Nanobody edits against a Nitrobacteraceae DUF86 domain-containing protein

The target is a DUF86 domain-containing protein from Nitrobacteraceae: MPGRDRHCRTARSGRCRPHPDGSCAVAVSRRSVLDWLNDIIAWGERLEGHLAGVSYEGFLNDPKTQDAAAKCAEAIGVAANELAKLDPTLEARFPELQLGLAYRARNKLSHGYYMVEQQIVWTTVTISIPQTVAAARRAKYLF

The starting nanobody, numbered sequentially like the target, is: QVQLVESGGGLVQPGRSLRLSCAASGYISDDSLMAWYRQAPGKQRELVASIISAGSAHYADSVKGRFTISRDNGKNTVYLQMNSLKPEDTAVYYCNVILHDYWGQGTQVTVSS

All structures and binding outcomes here are computed predictions, not measurements.

The first mutant is S29→P/D31→Q/A57→T/L99→F, and its predicted affinity is higher than that of the start. In CDR1, P29 rests against target R104, to which serine makes a hydrogen bond, and Q31 trades a salt bridge with R104 for packing on target E91 and Q98. In CDR3, F99 keeps leucine's packing on target A105 and K108 and also reaches I120 and T124. Binder position 57 stays clear of the target. No edit can be credited alone, and all carry forward into the reference, the best design so far.

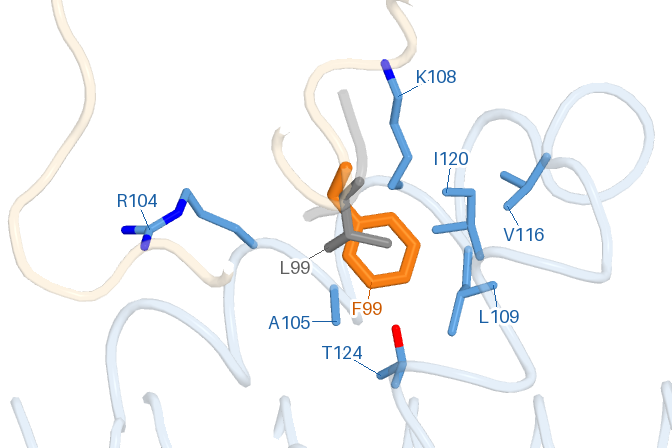
L99→F near target A105, K108, I120 and T124, with the old side chain gray, the new one orange and target residues blue. The close-ups each come from a single predicted structure, whose polar contacts are dashed; the text goes by what most predictions agree on, which may be fewer bonds.

Next is S32→G/I52→F, a tighter predicted binder that becomes the reference. The binder's S32 only grazes target R104, whereas G32 makes a backbone hydrogen bond to target Q98. In CDR2, I52 meets just target Q98, while the phenyl ring also covers L101, I127, S128 and Q131, plausibly burying more nonpolar surface.

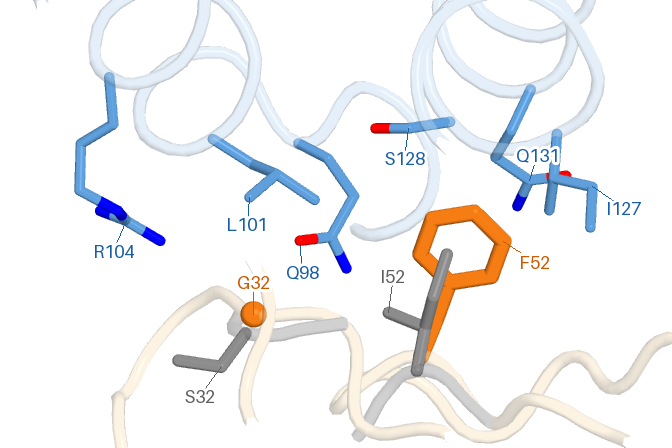
I52→F and S32→G with target Q98, L101, R104, I127, S128 and Q131.

According to the model, F52→I decreases binding, so F52 stays. Isoleucine touches target E96 and Q98 but loses L101, I127, S128 and Q131, and the binder's G32 loses its hydrogen bond. This reversal isolates position 52 and supports the ring as a source of the previous gain.

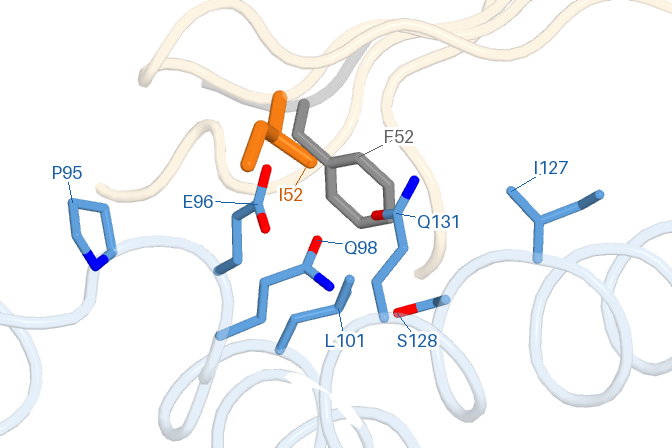
F52→I among target E96, Q98, L101, I127, S128 and Q131.

For Q31→D/S56→I/H58→F/D101→E, predicted affinity is far lower than the reference's. In the reference, Q31 hydrogen-bonds to target E91 and the G100 backbone, S56 bonds to target Q131, H58 lies against target I127, and D101 pairs with target K108. The mutant cannot be placed reliably, so its contacts are unknown. Aspartate near target E91 might be repelled, but the edits cannot be separated.

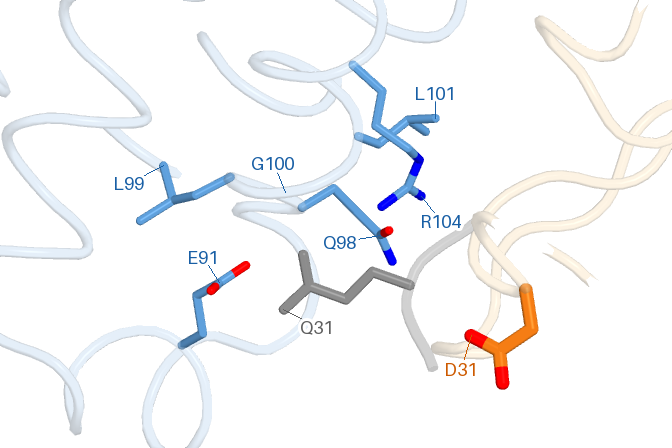
Q31→D, overlaid on the reference pose, near target E91, Q98, G100 and R104.

The single edit S50→Y gives a much looser predicted binder, with no dependable binding geometry. The CDR2 serine sits just at the edge of target I127, and there may be too little room for a tyrosine ring.

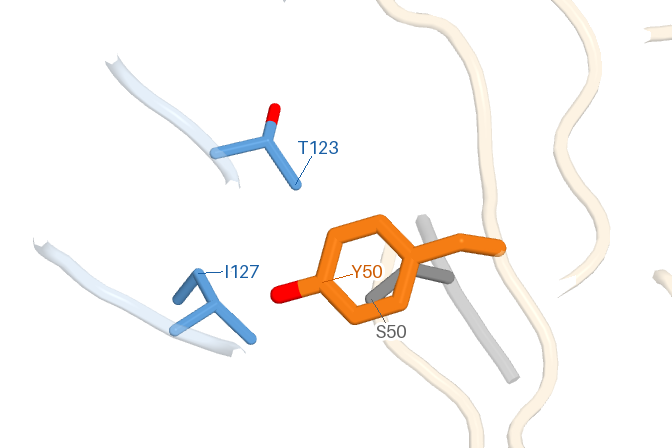
S50→Y beside target T123 and I127.

In the model, F52→I/I98→V greatly decreases binding. I52 retains only target Q98, and the shorter V98 in CDR3 merely brushes target I120, against which isoleucine packs. The binder's Q31 loses hydrogen bonds to target E91 and G100, although its D30 gains a salt bridge to target R104. The drop exceeds that for F52→I alone, suggesting that shortening residue 98 adds to the cost.

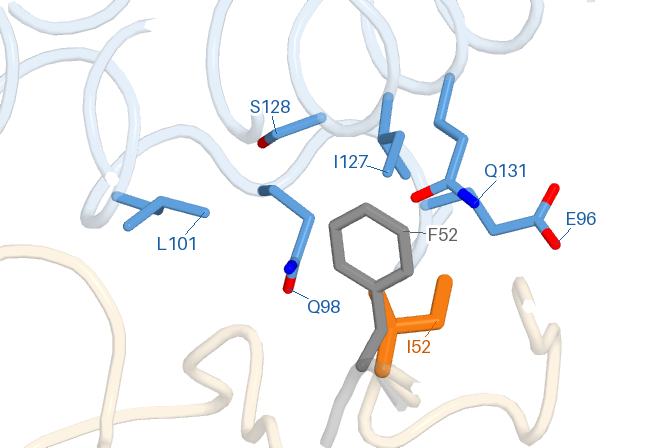
F52→I with target E96, Q98, L101, I127, S128 and Q131.

The computed affinity of F52→I/F99→V is far below the reference's, and no convincing complex emerges. The reference's F99 spreads over target L101, R104, A105, K108, I120 and T124. Valine is probably too short to span this patch, compounding the loss of the ring at binder position 52.

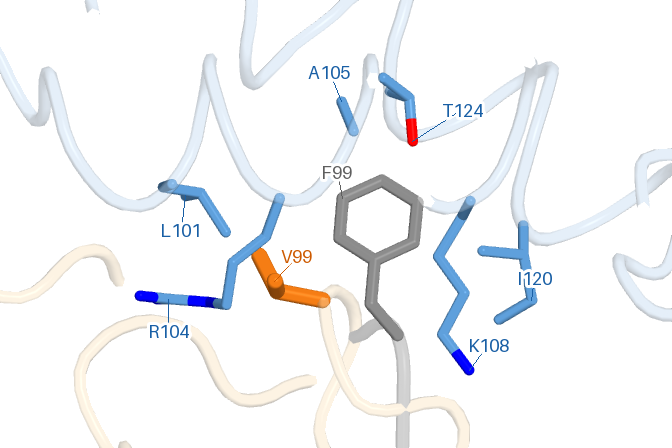
F99→V, overlaid on the reference pose, with target L101, A105, K108, I120 and T124.

With G32→S, the result is a tighter predicted binder and the new reference. The restored serine gives up glycine's backbone hydrogen bond to target Q98 and only skims Q98, L101 and R104, so the contacts do not explain the gain. Serine is less flexible than glycine and may steady CDR1.

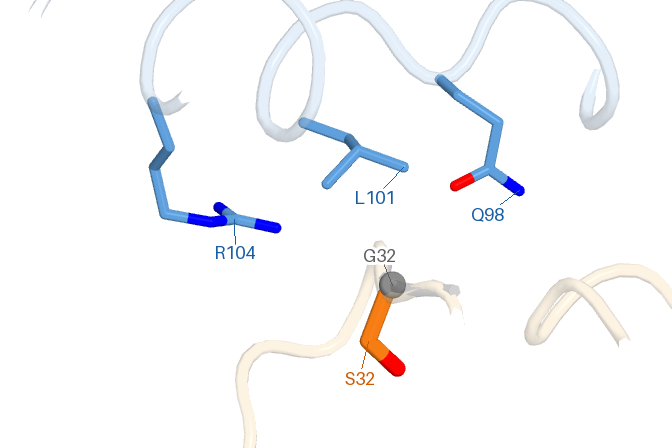
G32→S near target Q98, L101 and R104.

According to the model, D101→W leaves binding about the same, and it is not kept. This CDR3 position exchanges a salt bridge with target K108 for packing against K108 and M115. The new packing may roughly offset the lost charge pair, or neither may contribute much.

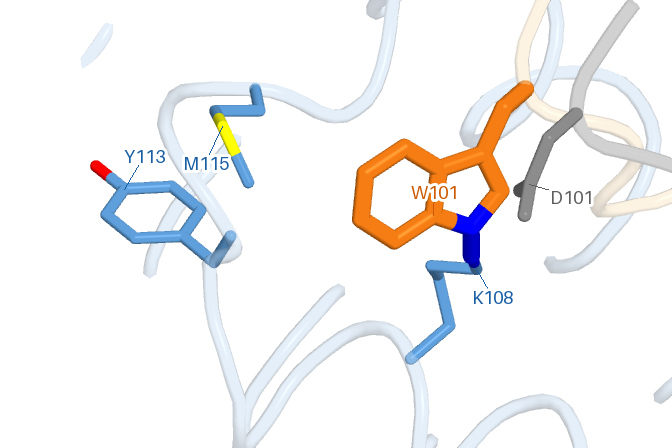
D101→W with target K108, Y113 and M115.

The F52→W mutant's predicted affinity is far lower than the reference's. Tryptophan keeps target Q98 and L101 and adds a hydrogen bond to the P95 backbone, but leaves I127, S128 and Q131. The larger ring seemingly cannot sit where phenylalanine does, so being aromatic is not enough.

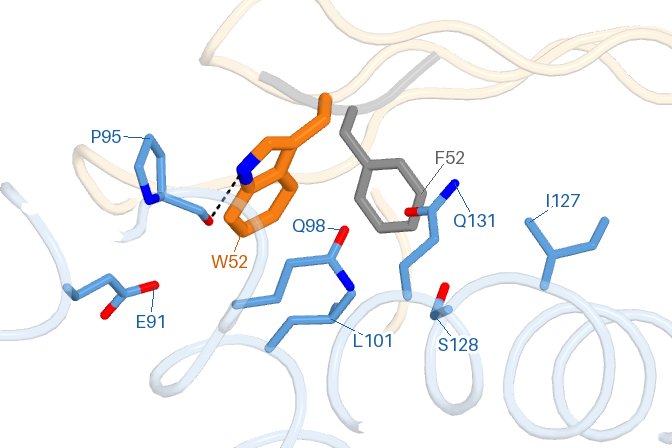
F52→W among target P95, Q98, L101, I127, S128 and Q131.

Next comes L33→Y, which is modelled as a much looser binder. The CDR1 leucine lies lightly against target L101, T123 and S128, while tyrosine presses on I120 and T123 and the nanobody shifts. The binder's P29 leaves target R104, and its Q31 leaves target E91 and Q98. The extra bulk may wedge CDR1 out of position.

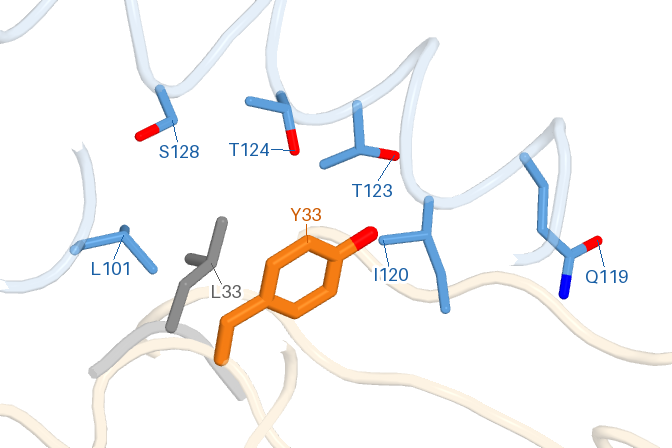
L33→Y with target L101, I120, T123 and S128.

The model has F52→V sharply decreasing binding. Valine scarcely reaches target Q98 and Q131, and the binder's Q31 loses hydrogen bonds to the target backbone at L99 and G100. Like isoleucine, this branched side chain appears too short for the surface that phenylalanine covers.

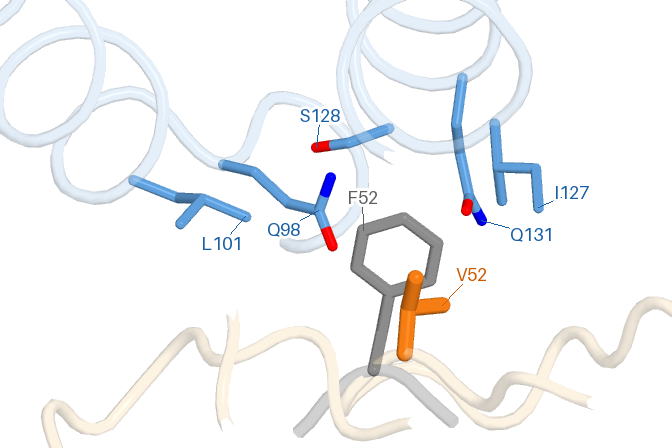
F52→V facing target Q98, L101, I127, S128 and Q131.

For D101→S, predicted affinity is higher, and the mutant becomes the reference. Serine gives up the salt bridge to target K108 and makes no lasting contact of its own. Nearby, the binder's F99 gains target L109 and releases target L101 and R104. The benefit may come from this resettling of CDR3, though the contacts do not establish it. As with D101→W, the salt bridge looks dispensable.

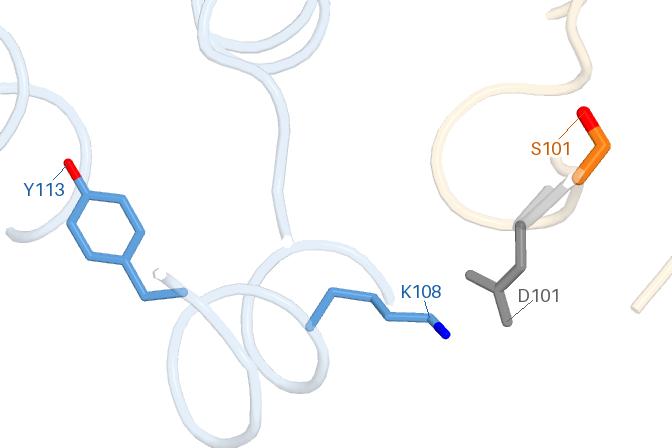
D101→S beside target K108 and Y113.

The combination S32→T/L33→W/F52→R/F99→R gives a far looser predicted binder with no reliable placement. In the reference, S32 and L33 make only glancing contacts, while F52 and F99 cover largely nonpolar target patches. Charged arginines probably suit those patches poorly, and tryptophan may crowd binder position 33, but no single edit can be blamed.

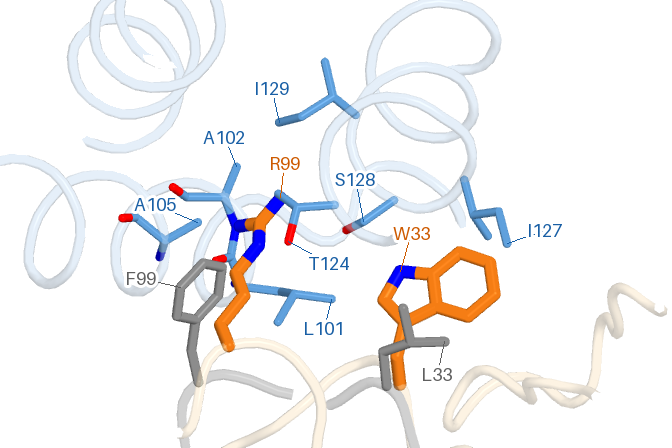
F99→R and L33→W, overlaid on the reference pose, near target L101, A105, T124, I127 and S128.

According to the model, S32→K greatly decreases binding. Lysine packs against target L101, which serine only skims, and the binder's D30 gains a salt bridge to target R104. However, its P29 loses R104 and its Q31 loses target E91 and Q98. A long, charged side chain here seems to rearrange CDR1 at the expense of more useful contacts.

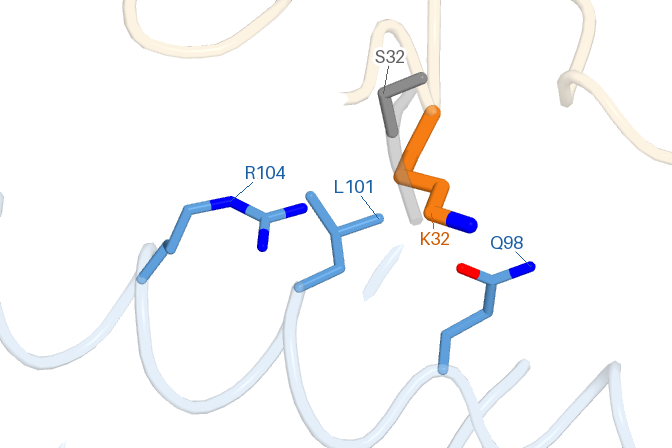
S32→K near target Q98, L101 and R104.

The expected affinity of L33→G is far lower than the reference's, and the model finds no trustworthy pose. Although leucine makes little contact with target L101, T123 and S128, it may support the binder's own loops. With tyrosine also faring poorly, the position seems to need a medium-sized side chain.

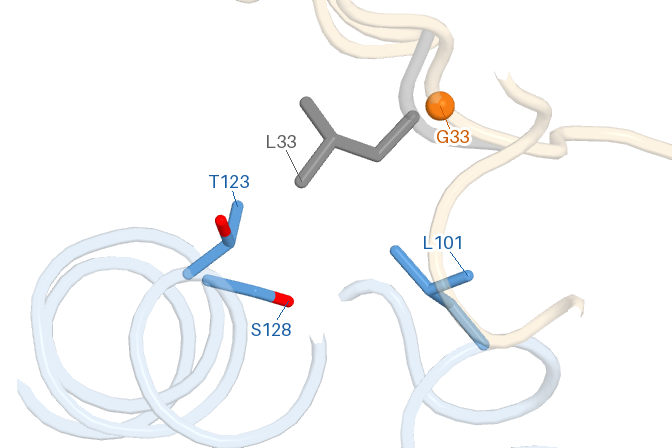
L33→G with target L101, T123 and S128.

The best design overall is S29→P/D31→Q/I52→F/A57→T/L99→F/D101→S, which has a confidently modelled interface and is predicted to bind far better than the start: QVQLVESGGGLVQPGRSLRLSCAASGYIPDQSLMAWYRQAPGKQRELVASIFSAGSTHYADSVKGRFTISRDNGKNTVYLQMNSLKPEDTAVYYCNVIFHSYWGQGTQVTVSS

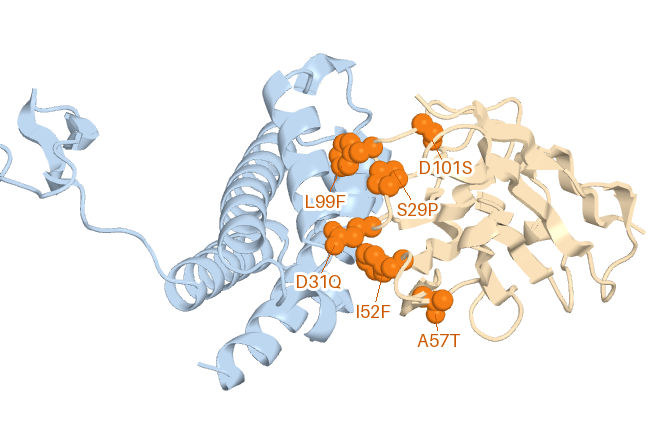
The whole final complex, with the target pale blue, the binder pale orange and side chains that differ from the start as orange spheres.

The predictions favor a binder with phenylalanine at positions 52 and 99. F52 covers target Q98, L101, I127, S128 and Q131 and is the best-supported choice, since isoleucine, valine and tryptophan each do worse. F99 covers target A105, K108, L109, V116, I120 and T124, while the neutral, polar Q31 hydrogen-bonds to target E91 and the backbone of L99 to L101. The evidence for F99 and Q31 is less direct, because they change only alongside other edits.

The modelled interface also uses the binder's I98 against target I120, together with unedited framework residues. Y37 hydrogen-bonds to target T123, R45 pairs with target E117, L47 meets target T123 and I127, and W103 engages target E117 and I120.

Elsewhere on the binder, the predictions favor serine at 32, 50 and 101 and leucine at 33, with no need for a salt bridge to target K108. They disfavor replacing the phenylalanines, adding bulk at the lightly contacting positions 32, 33 and 50, and stripping 32 or 33 down to glycine.